# Reading the interface between a minibinder and the ATP synthase epsilon chain

The starting design is a 69-residue minibinder that lays its helix across strands and helices of its target, the bacterial ATP synthase epsilon chain. Every structure and outcome here is computed, and none has been tested experimentally.

Target sequence: MPSMTLKVLLPFEVFAMETNVTRIVVETPEGSFGFLPKRLDCVAALVPGILSFETESQGEVFLALDAGVLVKTGQDVVISARRALRGDDLSQLHDAIEQQFLTLDTQEAAMRQAMARLETGFMRRFASLRDHPS

Starting binder sequence: MRKLLARIIFRDEDGDEVTREVYERDGRAYFSTRRGDEVVEYPFNAEAMAAFLFAAALGDLESLEIFED

The predicted pose of the binder on its target:
Amino acid sequence: MPSMTLKVLLPFEVFAMETNVTRIVVETPEGSFGFLPKRLDCVAALVPGILSFETESQGEVFLALDAGVLVKTGQDVVISARRALRGDDLSQLHDAIEQQFLTLDTQEAAMRQAMARLETGFMRRFASLRDHPS
Amino acid sequence: MRKLLARIIFRDEDGDEVTREVYERDGRAYFSTRRGDEVVEYPFNAEAMAAFLFAAALGDLESLEIFED
Repeated sequence: MPSMTLKVLLPFEVFAMETNVTRIVVETPEGSFGFLPKRLDCVAALVPGILSFETESQGEVFLALDAGVLVKTGQDVVISARRALRGDDLSQLHDAIEQQFLTLDTQEAAMRQAMARLETGFMRRFASLRDHPS
Repeated sequence: MRKLLARIIFRDEDGDEVTREVYERDGRAYFSTRRGDEVVEYPFNAEAMAAFLFAAALGDLESLEIFED
């Protein structure tokens, strides 16, 4: 039964740690992207938006994320975000993102920097490092 | 005996200089974070990669160096 682990990290704490995750959806500069257990290893820049994920026991869960990055290595998915919030519904999370995470000039600059720093050669270098422990 | 592969230096919200490095030692990759006199090292993994890329994409950078052979 294929599944993923999902860990959401903030600078000073582990915000969430989930097992038996079957699907993850995040927001990127190019739109919403979904991750399934068999998707190949990758990294992605994240923009402020909704993280949704599905587990066998909880169904679909939503979190608000500030800007960050996502790394998928095999079945392990790690998100490192500037900030994150829990909430009871999507309307509440969207309001939190708009009120607390988006400052137009700062977020645009951060997204451009993230994309420039994640160009193919840079990510290929780091991907080969994690495949080399033997 | 370590071979430095990447280094990032940035300032945190308190203005403190933080250095993060990825390096190879004895055929294995490691990740470290230095703040003042405190250094924490662990094997380079998805979590370490996410932390490094987060600092590179969103940090208040002083420098970012990728080393090639």

On the binder helix, Leu53 sits among target Val43, Val69, Leu118, Phe122 and Phe126. Binder Met49, Ala50, Phe52 and Phe54 extend this largely hydrophobic contact, while binder Glu47 forms a salt bridge with target Lys7.

Each variant is made from, and compared with, the best design so far, called the reference. All replacements are in the binder.

## 1. Met49→Gln

Met49, on the helix, lies against target Val71, Phe126 and Arg130. With glutamine here, predicted binding is reduced.

Gln49 keeps target Val71 and hydrogen-bonds to target Arg130, but loses the aromatic contact. The polar bond apparently does not repay the lost packing, and the starting design remains the reference.

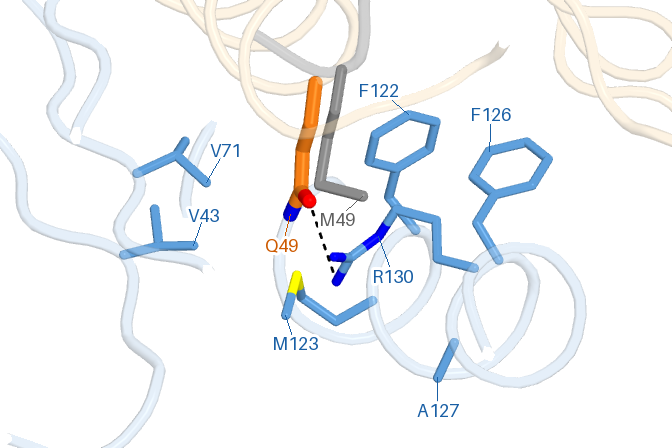
Met49→Gln near target Val71, Phe126 and Arg130, with the old side chain gray, the new one orange and target residues blue. Only one of the repeated predictions is pictured each time, with dashes for its possible hydrogen bonds; the description keeps to bonds found in a majority of the models.

## 2. Met49→Gln + Leu53→Lys + Phe54→Leu

The same glutamine comes with replacements of Leu53, in the target's hydrophobic cluster, and Phe54, which covers target Gly68, Ser80, Ala81 and Arg82. This variant comes out far behind in the prediction.

The binder cannot be placed reliably. Burying a lysine charge is a plausible cause, although its effect is not isolated.

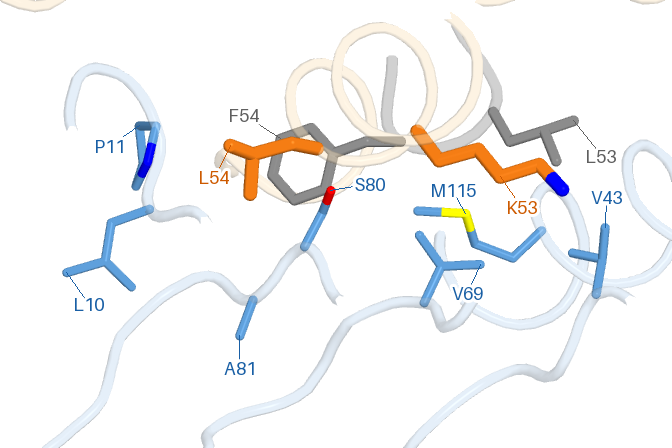
Leu53→Lys + Phe54→Leu with target Val43, Val69, Ser80 and Ala81.

## 3. Leu5→Gln + Arg28→Met + Ala50→Asp

On the binder's strands, Leu5 touches target Leu129 and Arg28 grazes target Pro133. On the helix, Ala50 faces target Val71 and Val78. Computed binding goes down sharply.

No dependable arrangement emerges. Aspartate is probably a poor neighbour for valines, though the other replacements may contribute.

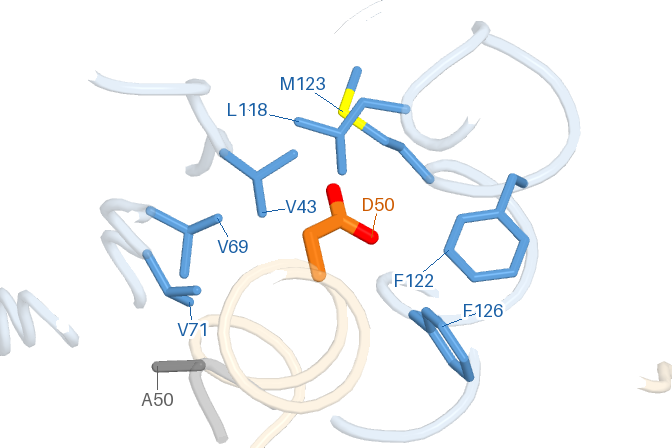
Ala50→Asp laid onto the earlier design's pose, with target Val43, Val69 and Val71.

## 4. Met49→Gln + Leu58→Phe + Gly59→Met

Met49 again gives way to glutamine. Leu58, at the helix end, touches target Ala67 and Gly68, and the loop residue Gly59 brushes target Arg117. The combination outperforms the reference in silico, and all three replacements are carried forward.

Phe58 keeps the leucine's partners and adds target Arg82 and Ala114. Gln49 hydrogen-bonds to target Arg130, Met59 still only brushes target Arg117, and binder Ala46 now meets target Val78. Since Gln49 alone is unfavourable, the gain presumably depends on the other replacements. The ring's longer reach is a likely explanation, but Met59 cannot be excluded.

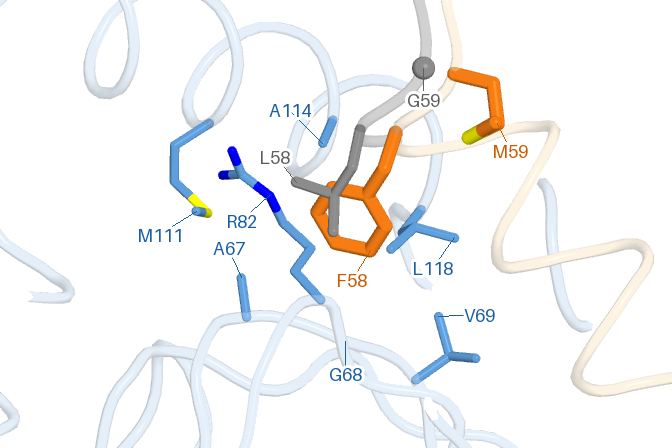
Leu58→Phe + Gly59→Met with target Ala67, Gly68, Arg82 and Ala114.

## 5. Gln49→Pro + Ala50→Phe + Ser63→Asp

Gln49 contacts target Val71 and Arg130, Ala50 faces target Val71 and Val78, and the strand residue Ser63 has no steady partner. The variant ranks far worse.

Its position on the target is uncertain. Proline may disturb the helix, and phenylalanine may overfill the space that holds alanine.

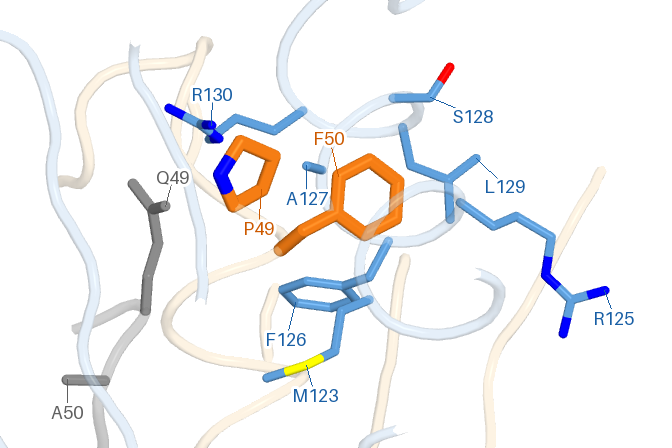
Gln49→Pro + Ala50→Phe laid onto the earlier design's pose, with target Phe126, Leu129 and Arg130.

## 6. Leu53→Ser + Ala56→Gly + Ala57→Ile

In the reference helix, Leu53 meets target Val43, Val69 and Phe126. Ala56 makes a backbone hydrogen bond to target Arg117, and Ala57 rests on target Ala114 and Leu118. Predicted binding is greatly reduced.

Without a trustworthy pose, several explanations remain open: serine removes hydrophobic bulk, glycine tends to loosen helices, and isoleucine may crowd the target.

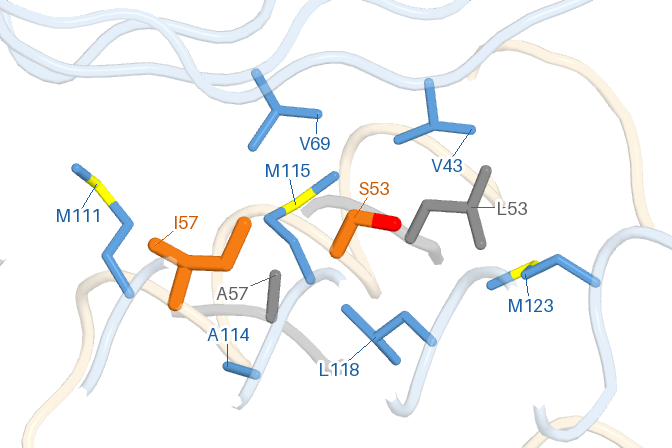
Leu53→Ser + Ala57→Ile with target Val43, Val69, Ala114 and Leu118.

## 7. Leu53→Ile

Leu53, against target Val43, Val69 and Phe126, is exchanged for its isomer. The variant underperforms in silico.

The binder shifts, and Ile53 touches target Val69, Leu118 and Met123. Despite some new contacts, binder Phe52 leaves target Phe126 and binder Ala56 loses its hydrogen bond. Shape seems to matter as well as hydrophobicity, since isoleucine branches closer to the backbone.

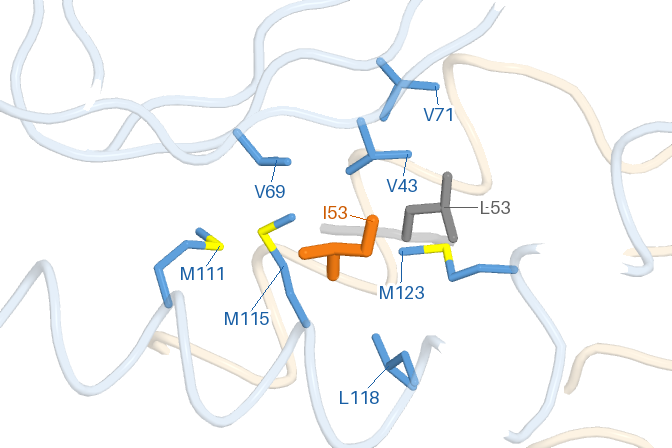
Leu53→Ile among target Val43, Val69, Leu118 and Met123.

## 8. Lys3→Tyr + Ala46→Met + Ala57→Gln

Lys3, on the first strand, makes no lasting target contact. On the helix, Ala46 touches target Val78, and Ala57 touches target Ala114 and Leu118. Computed binding falls steeply.

The complex is too uncertain to show new contacts. Both alanines face the target, so longer side chains could hold the helix away from it.

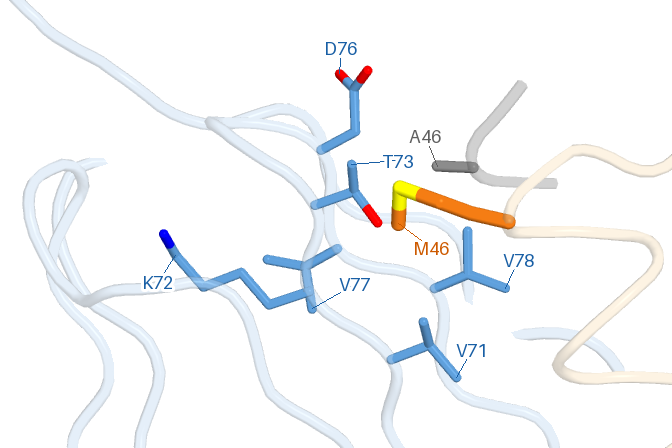
Ala46→Met with target Val71, Thr73 and Val78.

## 9. Phe52→Leu

The helix residue Phe52 rests against target Phe126. Leucine here comes out behind in the prediction.

Leu52 finds no steady partner, and binder Leu53, Ala57 and Leu61 lose contact with target Phe126, Leu118 and Arg117, respectively. The larger ring probably both reaches the target and helps seat its neighbours.

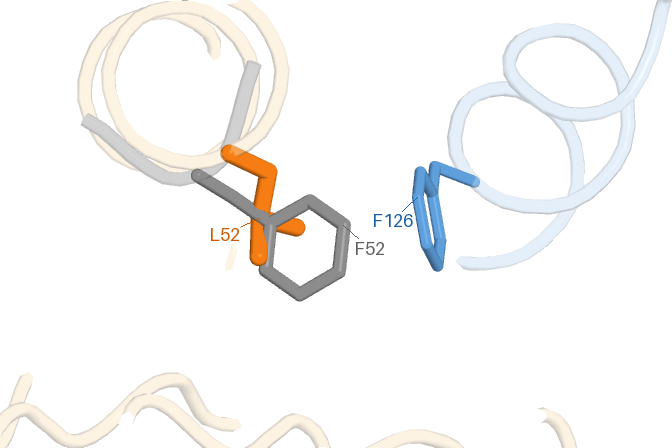
Phe52→Leu beside target Phe126.

## 10. Phe52→Glu

Glutamate now takes the place of the ring that meets target Phe126. This variant ranks far worse than the reference.

No reliable binding geometry is found. Leucine at least preserves nonpolar character, whereas glutamate brings charge to a hydrophobic patch, which may explain the larger penalty.

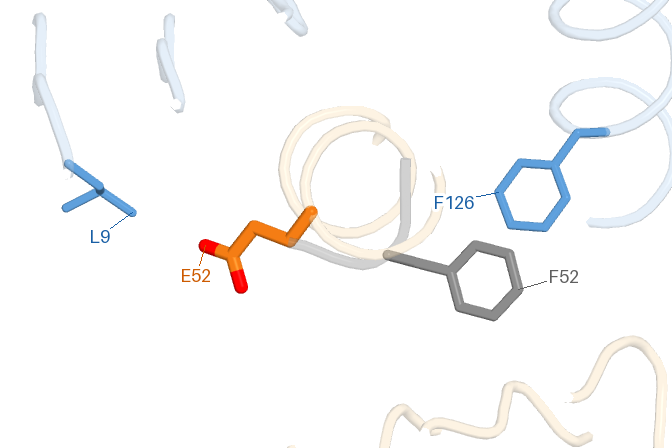
Phe52→Glu laid onto the earlier design's pose, with target Leu9 and Phe126.

## 11. Ala56→Asn

Ala56, late in the helix, bonds through its backbone to target Arg117. With asparagine, computed binding goes down.

Asn56 keeps that bond and also lies against the arginine, while binder Leu61 loses contact with it. That exchange may be unfavourable, and asparagine also suits helices less well than alanine.

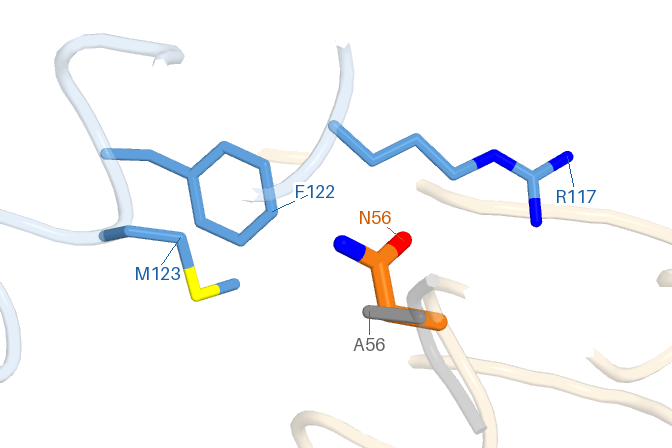
Ala56→Asn with target Arg117, Phe122 and Met123.

## 12. Ala46→Tyr

Ala46 sits early in the helix, next to target Val78. The tyrosine variant underperforms by a wide margin in silico.

The binder has no well-defined placement. This single replacement suggests limited room at position 46, consistent with the variant containing Met46.

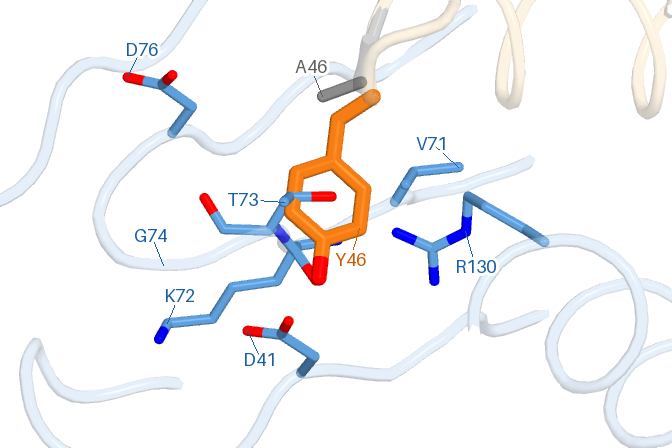
Ala46→Tyr laid onto the earlier design's pose, with target Val71, Thr73 and Asp76.

## 13. Glu13→Asp

Glu13 extends from a binder loop to target Phe12. Shortening it to aspartate reduces predicted binding.

Asp13 has no steady target contact, and binder Leu53 loses target Phe126. Because the charge is preserved, side-chain reach is the likely difference.

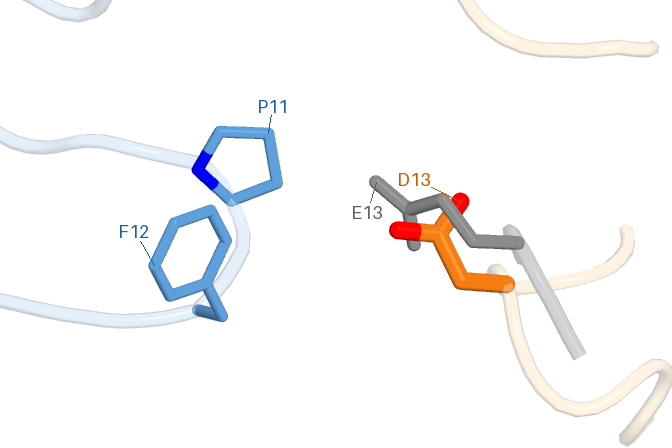
Glu13→Asp with target Pro11 and Phe12.

## 14. Leu5→Phe + Ala46→Gly + Phe54→Met

In the reference, Leu5 grazes target Leu129, Ala46 meets target Val78, and Phe54 covers target Ser80, Ala81 and Arg82. The variant ranks worse.

In a shifted pose, Phe5 reaches target Arg125, Met54 adds target Gly68 and Val69, and Gly46 makes only glancing contacts. Binder Gln49, Ala50 and Phe52 lose target Val71, Val78 and Phe126, respectively. These losses along the helix may outweigh the gains, but no single replacement can be blamed.

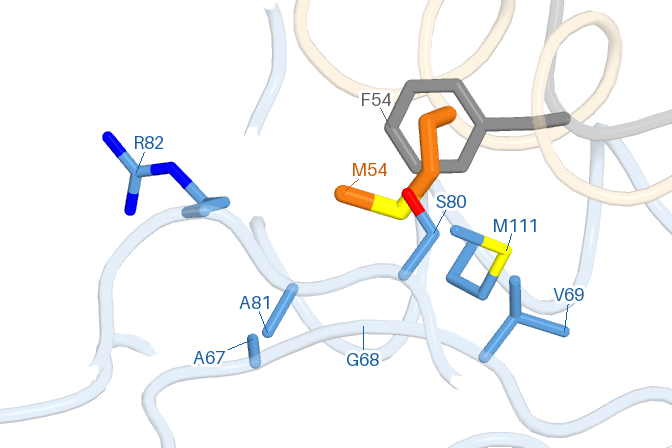
Phe54→Met with target Gly68, Val69, Ser80, Ala81 and Arg82.

## 15. Glu24→Arg + Gln49→Pro + Leu61→Pro

The strand residue Glu24 skims target Pro133, Gln49 engages target Val71 and Arg130, and the loop residue Leu61 leans on target Arg117. Together, the replacements come out behind in the prediction.

The binder moves, bringing Arg24 to target Ser134 and Pro49 to target Val71, Phe122 and Phe126. Pro61 has no steady partner, and binder Phe52 and Leu53 both leave target Phe126. Lost hydrogen bonds at binder positions 49 and 56 may add to the cost. Pro49 evidently permits a defined pose, which casts more suspicion on Phe50 in variant 5.

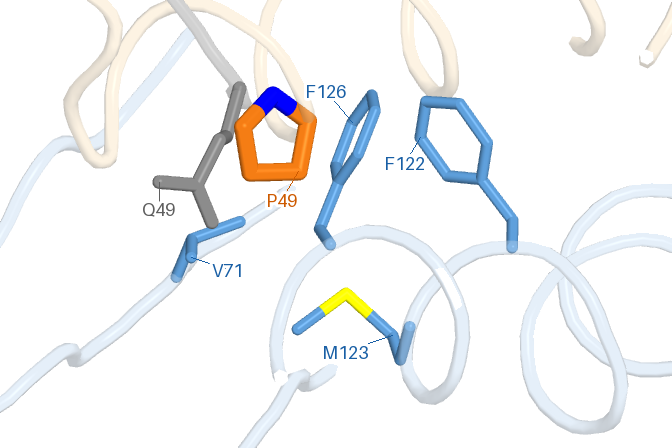
Gln49→Pro with target Val71, Phe122 and Phe126, the old binder laid onto the new pose.

## 16. Tyr42→Gln

Tyr42 lies on the fourth strand and has no steady contact with the target. With glutamine, predicted binding is improved, and this variant becomes the reference.

Gln42 has no steady partner either, but hydrogen bonds appear elsewhere: from binder Arg28 to the backbone of target Ser134, between the backbones of binder Ala29 and target Pro133, and from binder Gln49 to target Thr73. The effect seems indirect, and the contacts do not reveal how it arises.

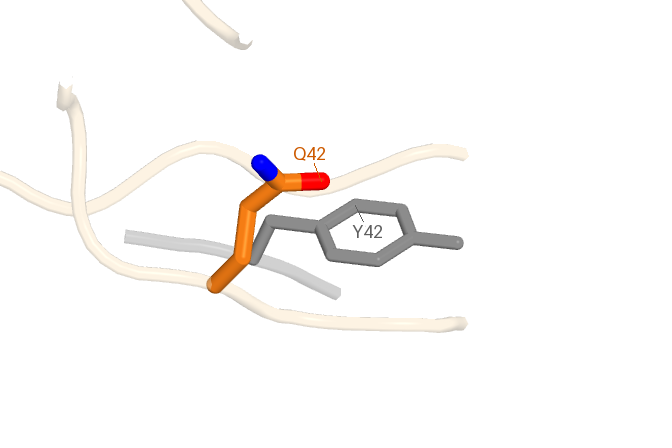
Tyr42→Gln, with no target residue close enough to be drawn.

## 17. Leu61→Ile

Leu61, in the loop after the helix, lies along target Arg117. Isoleucine leaves predicted binding essentially unchanged, and the reference keeps leucine.

Ile61 holds the same contact. Binder Val22 gains target Leu129 as binder Ile66 loses it, and hydrogen bonds from binder Arg28 and Ala56 disappear. This loop appears more tolerant of altered branching than helix position 53.

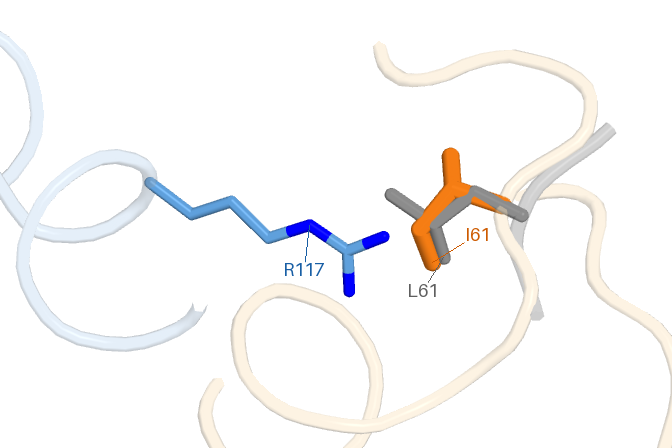
Leu61→Ile beside target Arg117.

## 18. Leu5→Ala

Leu5, on the first strand, now touches target His132. Trimming it to alanine sends computed binding far down.

The pose changes, putting Ala5 against target Phe122 and Phe126. Binder Ala6 and Phe44 lose target Leu129, and binder Ala29 loses its bond to target Pro133. Leucine's size and shape may help align the binder's strands with the target's C-terminal stretch.

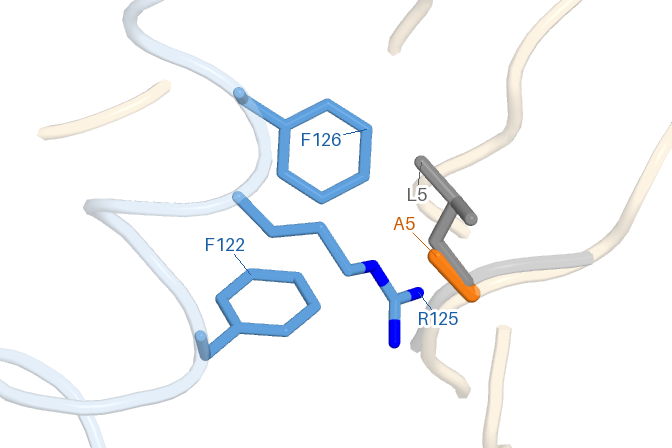
Leu5→Ala with target Phe122, Arg125 and Phe126, the old binder laid onto the new pose.

## 19. Ala50→Glu

Ala50 points from the helix toward target Val78. The glutamate variant comes out far behind in the prediction.

It cannot be positioned with confidence. Every variant with aspartate, phenylalanine or glutamate here ranks far worse, suggesting a tight, nonpolar site.

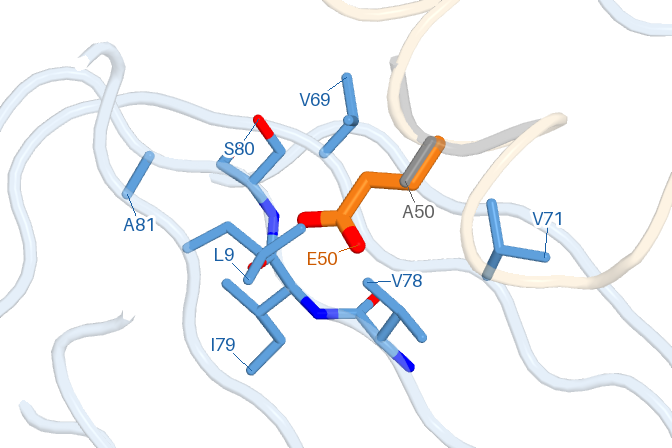
Ala50→Glu laid onto the earlier design's pose, with target Val69, Val71 and Val78.

## The final design and what the target wants

The best design is variant 16, which carries Tyr42→Gln + Met49→Gln + Leu58→Phe + Gly59→Met. It ranks far better than the start, and its interface is predicted with confidence.

Final binder sequence: MRKLLARIIFRDEDGDEVTREVYERDGRAYFSTRRGDEVVEQPFNAEAQAAFLFAAAFMDLESLEIFED

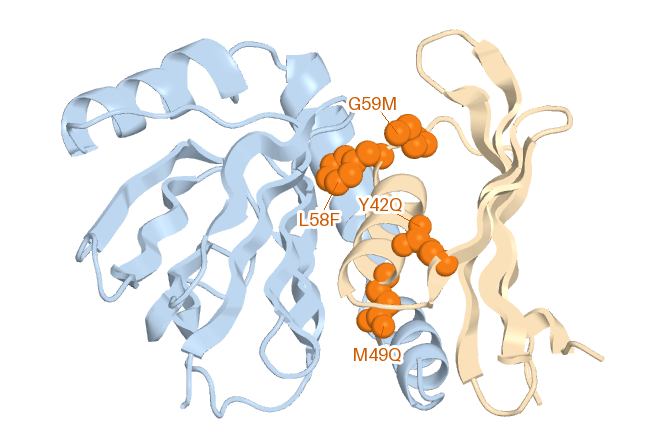
The whole final complex, with the target pale blue, the binder pale orange and side chains that differ from the start as orange spheres.

The predictions favor a closely fitted hydrophobic helix. At its centre, binder Leu53 fills the cluster around target Val43, Val69 and Leu118, and an aromatic Phe52 meets target Phe126. Binder Phe54 and Phe58 cover the surface around target Arg82, although neither position is varied alone. Alanine is favored at binder positions 46 and 50, facing target Val78, as well as at 56 and, less certainly, 57.

Around this core, the predictions favor leucine at binder position 5, the reach of glutamate at 13, glutamine over tyrosine at 42, and either leucine or isoleucine at 61. Polar contacts complete the modelled interface: binder Glu47 and Glu68 pair with target Lys7 and Arg125, binder Gln49 bonds to target Thr73 and Arg130, and the binder's backbone engages target Arg117 and Pro133.

The changes to avoid, by these predictions, are charge on the helix's hydrophobic face, bulky side chains where alanine meets the target, and trimming or reshaping binder Leu5, Phe52 and Leu53.